Fitting a nanobody to a NIPSNAP family protein

The starting design is a nanobody that sits against helices of a NIPSNAP family protein from Serratia ficaria. Nobody has measured binding here: all structures and outcomes are computed predictions.

Target: MSRVIEVLQYTLKPGSGAAFHDIMKNQSVPLHQKSGVNILRFGNSLHDPDSYYLVRSFLNSSEMESQLAQFYADACWREGPRGAIINMISESHRVVILGDSLT

Starting nanobody: QVQLQESGGGLVQAGGSLRLSCAASGSPVSNYLITWYRQAPGKQREWVATMASSGAAFYASSVEGRFTLSRDNAKNTVYLQMNSLKPEDTAVYYCNLFDDKGNYWGQGTQVTVSS

Structure prediction before any mutation:
């Protein structure tokens, strides 16, 4: 059974790409790891540091829904990096694909 | 263990200013994501402002342009300068330091803005 891959693109407020990456690297990604949410890749786009990608992997769509609901409800997320992260995101776009699509 | 002490709250008339301080011990504030939250009676805790470890600061839309977050690494202290205060800013203000090891909170400081 192929895994489910969530691909997010964030358009960030102009000039915030470096600070956003700092928060992702030092706070958000470690929280994902502690919660068992598998991040495959994350970073600033090569063409625009204020365009950001986040790629997460899940066993299936049901586990994706459950794991993300639990992650975003957790006090460490809500009381930690959430406010700053949401503030820096101007637009968010989401696609969900089968893992076979990346091989 | 990181310990936090907020201060600088009080009673102020609408349009006035206050400067909140959050003094830390046990670790440099520059190692943390620094956040101010506030909570009014009967309401959920509200995000106010965050400073990344790099020093970049971000604000809730309700306070942007009126509040300024700053950090003095030599004094190991974070400041929230609050200008043009409104009755809606009345709340207990909490300082929070966050990293991959934990969430550290102060006890809160009361800000009351009278009309």
């Amino acid at each position: 059974m192929s895994r489910v891959i969530e691909v997010l693109q964030y358009t960030l407020k102009p000039g915030s790409g470096a600070a956003f990456h700092d928060i992702m690297k030092n706070q958000s990604v470690p929280l994902h790891q502690k919660s068992g949410v598998n991040i495959l890749r994350f970073g600033n786009s090569l063409h625009d540091p204020d365009s950001y990608y986040l790629v997460r992997s899940f066993l299936n769509s049901s586990e994706m829904e459950s794991q993300l609901a639990q992650f975003y409800a957790d006090a460490c997320w809500r009381e930690g990096p959430r406010g700053a992260i949401i503030n820096m995101i101007s637009e968010s776009h989401r696609v969900v694909i089968l893992g076979d699509s990346l091989t | 263990q990181v310990q936090l002490q907020e201060s600088g709250g009080g009673l102020v008339q609408a349009g006035g200013s206050l400067r909140l301080s959050c003094a830390a011990s046990g670790s440099p504030v520059s190692n943390y994501l620094i956040t101010w939250y506030r909570q009014a009676p009967g309401k959920q805790r509200e995000w106010v402002a965050t400073m990344a470890s790099s020093g970049a600061a971000f604000y809730a839309s309700s306070v942007e342009g009126r509040f300024t977050l700053s950090r003095d690494n030599a004094k190991n202290t974070v400041y929230l300068q609050m200008n043009s205060l409104k009755p809606e800013d009345t709340a207990v203000y909490y300082c929070n330091l966050f990293d991959d090891k934990g969430n550290y909170w102060g006890q809160g400081t009361q800000v009351t803005v009278s009309s």

Numbering runs sequentially along each chain, without an antibody scheme. The nanobody uses all three binding loops, or CDRs. Leu33 in CDR1 and Phe98 in CDR3 lie against target Gln27 and Pro81, while CDR2 reaches target Ala19, Asp22 and Ile23. The framework also takes part, with Tyr37, Arg45 and Trp105 gathered around target Glu79.

Problem: What happens when CDR3 takes the swap Asn103 to Glu?

Solution: The mutant is expected to be a weaker binder, with no reliable pose. Asn103 only grazes target Ala75, Cys76 and Glu79, and a negative charge so near that glutamate may be repelled.

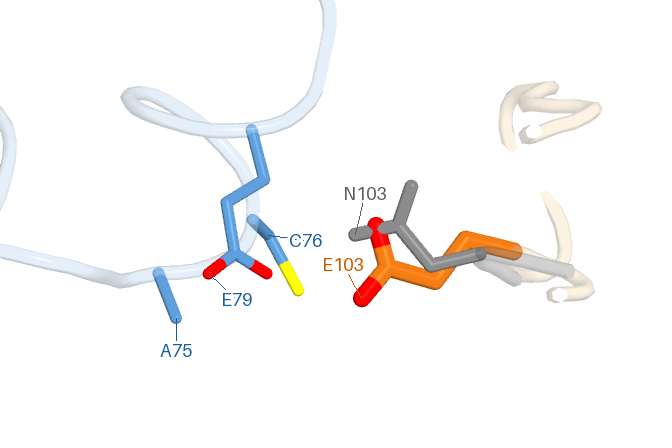
Asn103 (gray) to Glu (orange), with target Ala75, Cys76 and Glu79 (blue). In every panel, a dashed line is a polar contact in that particular model; some don't hold up in repeat predictions, and the text doesn't count them.

Problem: How does Leu33 to Tyr fare in CDR1?

Solution: The calculation strongly disfavors it and cannot place the nanobody with confidence. Leucine nestles among target Ile23, Gln27 and Pro81, where a long, rigid tyrosine probably lacks room.

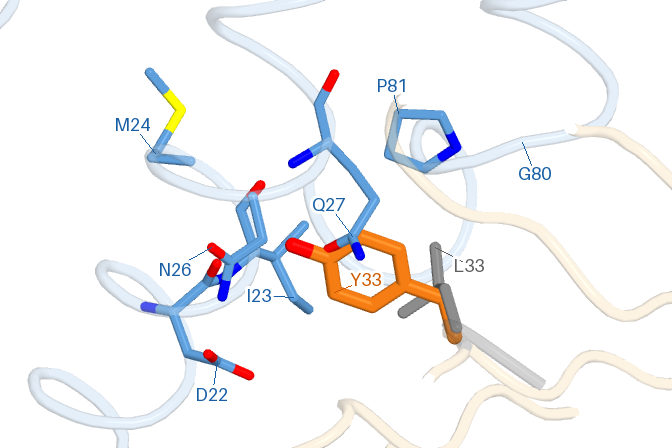
Leu33 to Tyr, overlaid on the earlier pose, with target Ile23, Gln27 and Pro81.

Problem: What does Phe58 to Ala do in CDR2?

Solution: This mutant is favored and becomes the current lead. Phenylalanine touches target Ala19 and Met88, and alanine keeps only the latter. However, nanobody Ala56 now meets target Ala19, Ser54 hydrogen-bonds to target Asp22, and Glu64 forms a salt bridge with target Lys13. Removing the ring may let the loop settle closer.

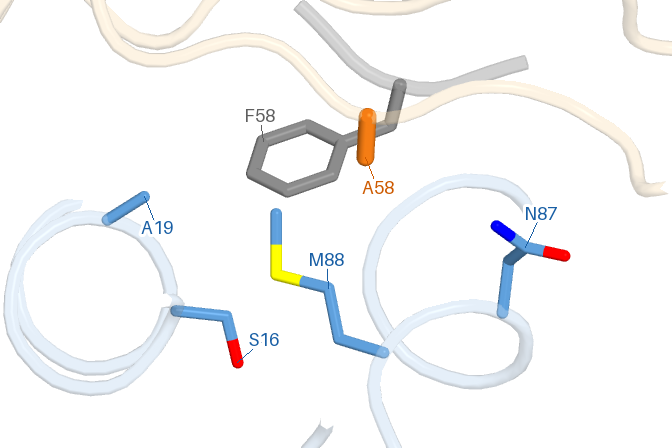
Phe58 to Ala, with target Ala19 and Met88.

Problem: What about Tyr32 to Ser in CDR1 together with Asp100 to Lys in CDR3?

Solution: A stronger binder is expected, and both swaps stay. Position 32 has no steady target contact before or after, and position 100 merely gives up a glancing one with target Lys34. Elsewhere, Trp105 gains a hydrogen bond to target Glu79, Leu33 reaches target Gly80, and Ala58 shifts from target Met88 to Ala84. Neither swap's own contacts explain the gain.

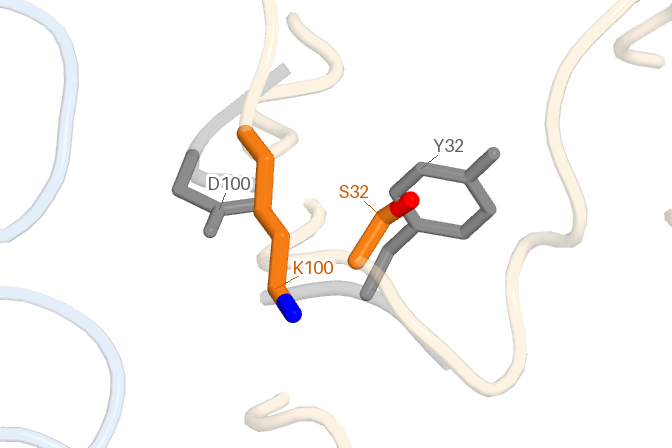
Tyr32 to Ser and Asp100 to Lys.

Problem: How does CDR2 respond to Ala52 to Tyr plus Ala58 to Tyr?

Solution: The pair is heavily disfavored, leaving no dependable pose. The alanines rest on target Ile23 and Ala84, respectively. Large rings could crowd these contacts, though either swap might be responsible.

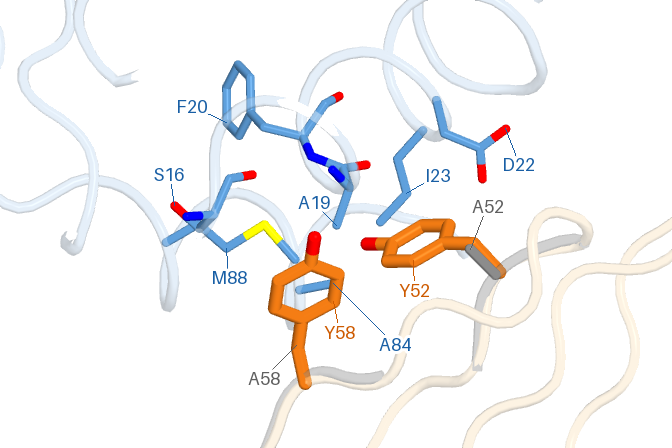
Ala52 to Tyr and Ala58 to Tyr, overlaid on the earlier pose, with target Ile23 and Ala84.

Problem: What follows from Ala56 to Gly in CDR2?

Solution: The calculation favors it, so it joins the current lead. Alanine presses against target Ala19, whereas glycine only brushes it. With no new contact to explain the gain, extra room or backbone freedom is a plausible cause.

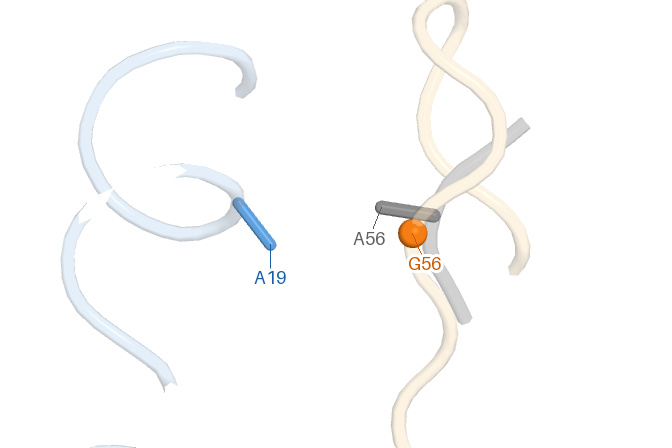
Ala56 to Gly, with target Ala19.

Problem: Back in CDR3, what does Asn103 to Tyr do?

Solution: It is expected to give a stronger binder and is kept. Asparagine by now hydrogen-bonds to target Glu79. Tyrosine does too, while also lying against that residue and target Cys76. The added packing apparently outweighs Leu33 losing touch with target Gly80.

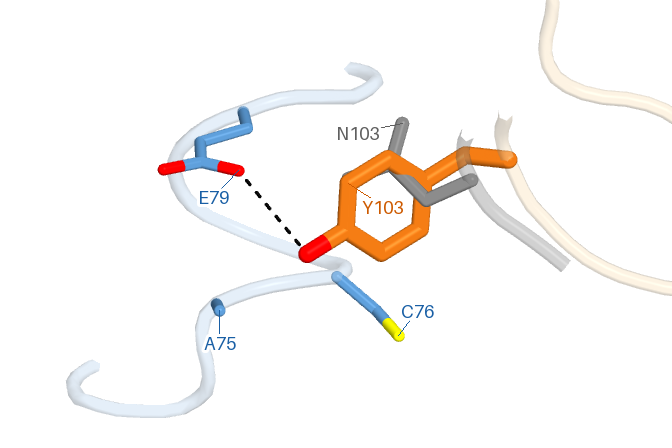
Asn103 to Tyr, with target Cys76 and Glu79.

Problem: What if Ala58 to Asp in CDR2 accompanies Phe98 to Asp in CDR3?

Solution: A much weaker binder is predicted, and its placement is uncertain. In the current lead, Ala58 meets target Ala84, and Phe98 spans target Gln27, Leu31, Gly80 and Pro81. Burying charges on these largely nonpolar surfaces is probably costly, but the two effects cannot be separated.

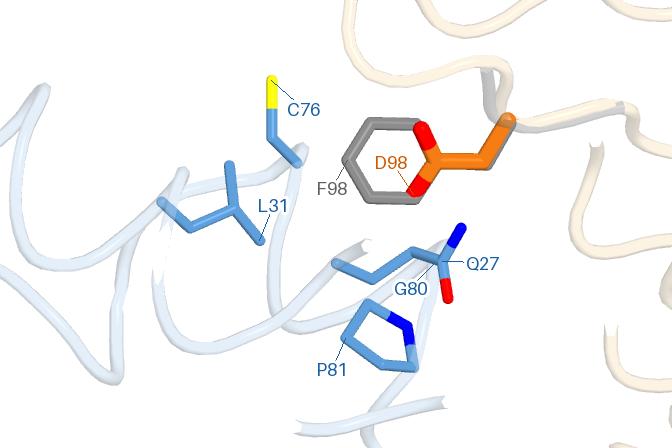
Phe98 to Asp, overlaid on the earlier pose, with target Gln27, Leu31, Gly80 and Pro81.

Problem: How does Tyr103 to Ser compare?

Solution: It is disfavored. Serine preserves a hydrogen bond to target Glu79 but loses the packing there and on target Cys76. Although nanobody Glu64 regains its salt bridge to target Lys13, a hydrogen bond alone seems a poor replacement for tyrosine's contacts.

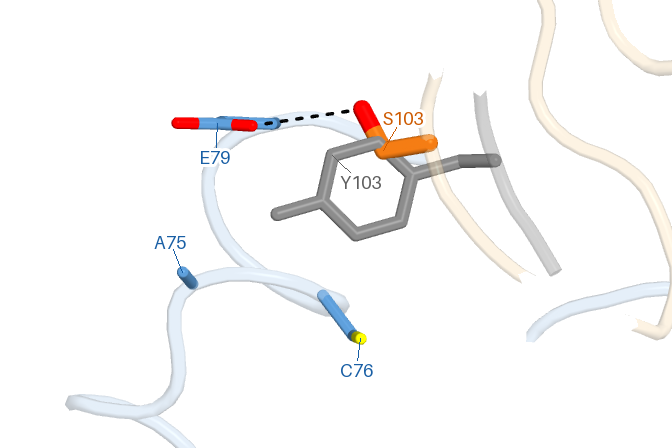
Tyr103 to Ser, with target Cys76 and Glu79.

Problem: What does Ala58 to Arg do on its own?

Solution: The mutant is expected to be a far weaker binder, and no trustworthy pose emerges. Alanine's methyl group fits against target Ala84, a spot that likely cannot accommodate a long, charged side chain.

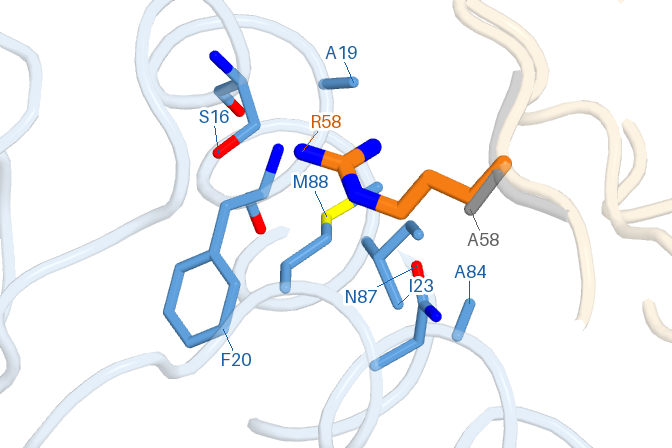
Ala58 to Arg, overlaid on the earlier pose, with target Ala84, Asn87 and Met88.

Problem: What comes of Ser53 to Gly in CDR2 with Tyr103 to Gln in CDR3?

Solution: The combination is favored and becomes the current lead. Gly53 gives up serine's side-chain hydrogen bond to target Asp22 but keeps the backbone one. Gln103 stays against target Cys76 and bonds to its backbone, while leaving target Glu79, which also loses its hydrogen bond from nanobody Trp105. Neither swap can take sole credit.

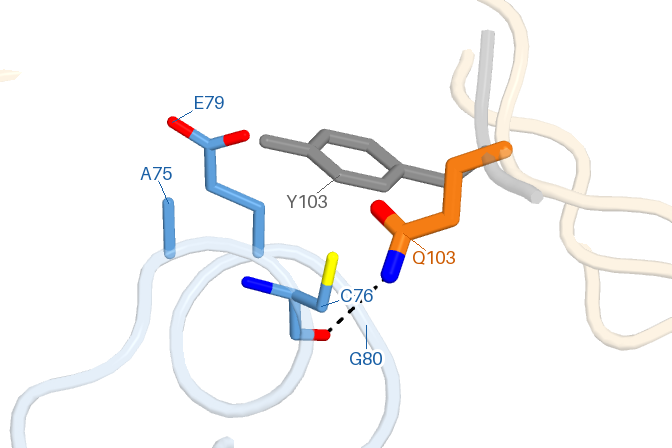
Tyr103 to Gln, with target Cys76 and Glu79.

Problem: How does Gly56 to Leu play out in CDR2?

Solution: The calculation disfavors it sharply. Where glycine skims target Ala19, leucine leans on both target Ser16 and Ala19. Meanwhile, nanobody Ser54 loses its packing and a hydrogen bond with target Asp22, suggesting that the bulk pushes the loop out of position.

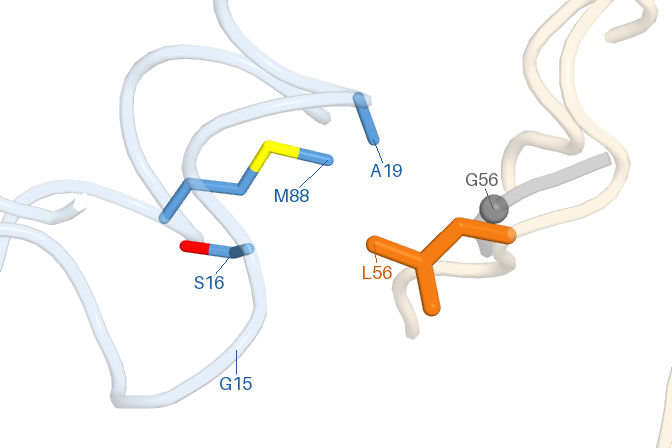
Gly56 to Leu, with target Ser16 and Ala19.

Problem: And Gln103 to Val in CDR3?

Solution: A weaker binder is expected. Valine's side chain cannot hydrogen-bond, and it leaves target Cys76 for Glu79. That glutamate gains hydrogen bonds from nanobody Asn96 and Trp105 but loses its contacts with nanobody Tyr37 and its salt bridge with Arg45, apparently a poor trade.

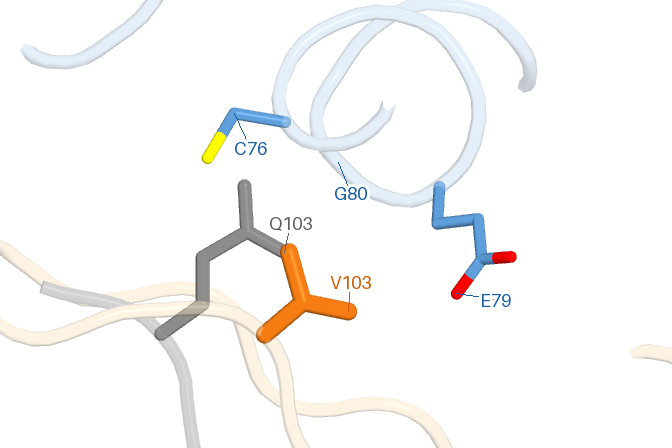
Gln103 to Val, with target Cys76 and Glu79.

Problem: What is the effect of Ser54 to Asn in CDR2?

Solution: Predicted binding is about the same, so serine stays. Asparagine still touches target Asp22 but exchanges the hydrogen bonds there for bonding to the backbone of target Ala18, which may roughly compensate.

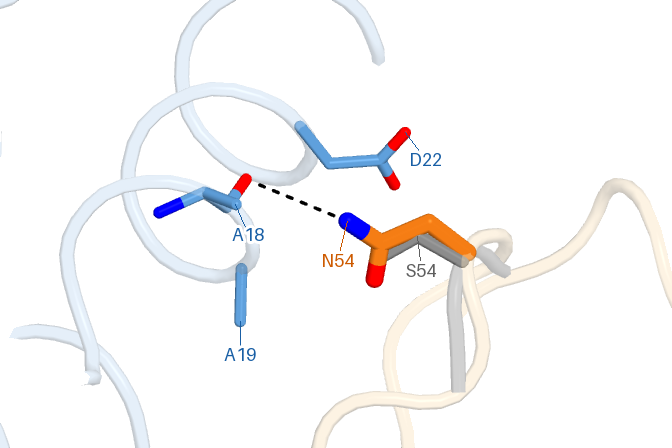
Ser54 to Asn, with target Ala18 and Asp22.

Problem: What about Leu33 to Trp in CDR1 with Ala52 to Pro in CDR2?

Solution: This mutant is strongly disfavored and has no convincing pose. Both original residues touch target Ile23. Tryptophan may be too large, proline may distort its loop, or both.

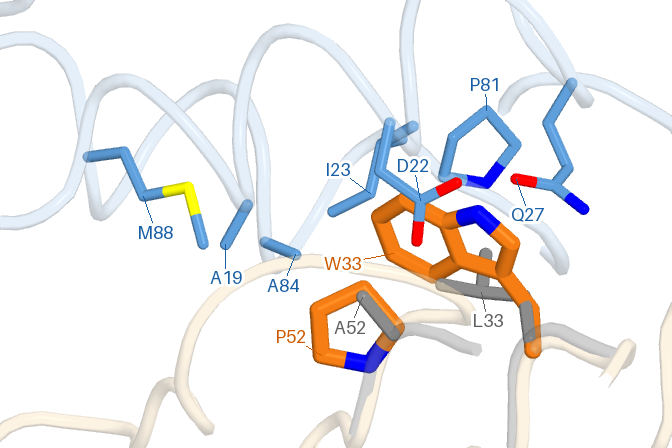
Leu33 to Trp and Ala52 to Pro, overlaid on the earlier pose, with target Ile23, Gln27 and Pro81.

Problem: How do Ala52 to Phe and Gln103 to Arg fare together?

Solution: They are expected to make a much weaker binder, with its position unresolved. Phenylalanine could collide with target Ile23, where alanine fits, and arginine may not reproduce glutamine's hold on target Cys76. The blame cannot be divided.

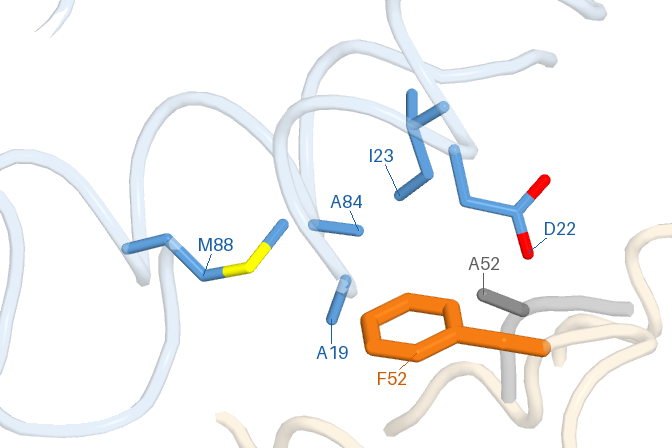
Ala52 to Phe, with target Ala19, Asp22 and Ile23.

Problem: What does Tyr59 to Gln change in CDR2?

Solution: The calculation is essentially indifferent, and tyrosine stays. Both residues hydrogen-bond to target Asn87 through their own backbone, which may be why the side chain matters little. Nanobody Ala52 also picks up contact with target Asp22, without evident benefit.

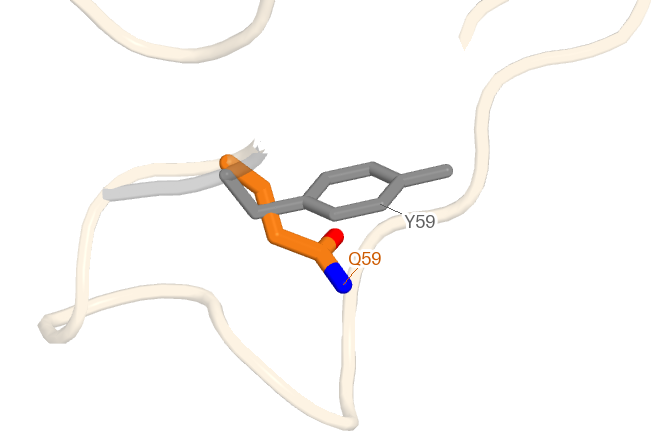
Tyr59 to Gln in the nanobody.

The best design carries Tyr32 to Ser, Ser53 to Gly, Ala56 to Gly, Phe58 to Ala, Asp100 to Lys and Asn103 to Gln. Its interface is modelled confidently, and it is expected to be a much stronger binder than the start.

Best design: QVQLQESGGGLVQAGGSLRLSCAASGSPVSNSLITWYRQAPGKQREWVATMAGSGGAAYASSVEGRFTLSRDNAKNTVYLQMNSLKPEDTAVYYCNLFDKKGQYWGQGTQVTVSS

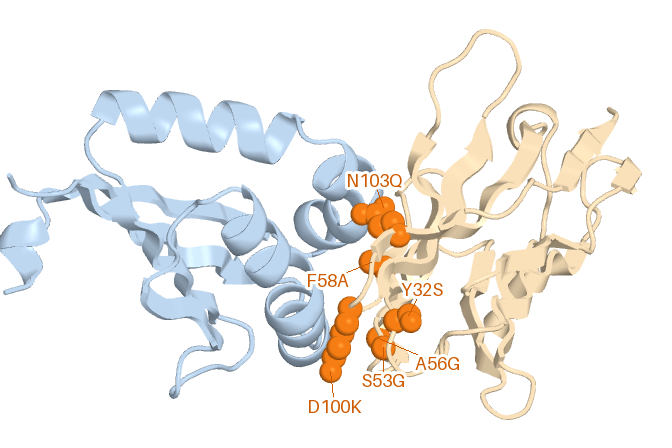
The final complex, with the target pale blue, the nanobody pale orange and changed side chains as orange spheres.

Against this target, the predictions favor a nonpolar core, with Leu33 and Phe98 covering the patch around target Ile23, Leu31 and Pro81, and Trp47 and Thr50 against target Ala84. Polar contacts flank it: Tyr37 and Arg45 hold target Glu79, Ser54 and the Gly53 backbone engage target Asp22, and the backbone at position 59 reaches target Asn87.

They also favor a compact CDR2, with alanine at 52 and 58 and glycine at 56, and a neutral side chain at 103, such as glutamine or tyrosine, that hydrogen-bonds while resting on target Cys76. They argue against bulk at 56, arginine at 58, glutamate at 103 and a large ring at 33. Rings or proline at 52 and aspartate at 98 also look risky, though that evidence comes only from paired swaps.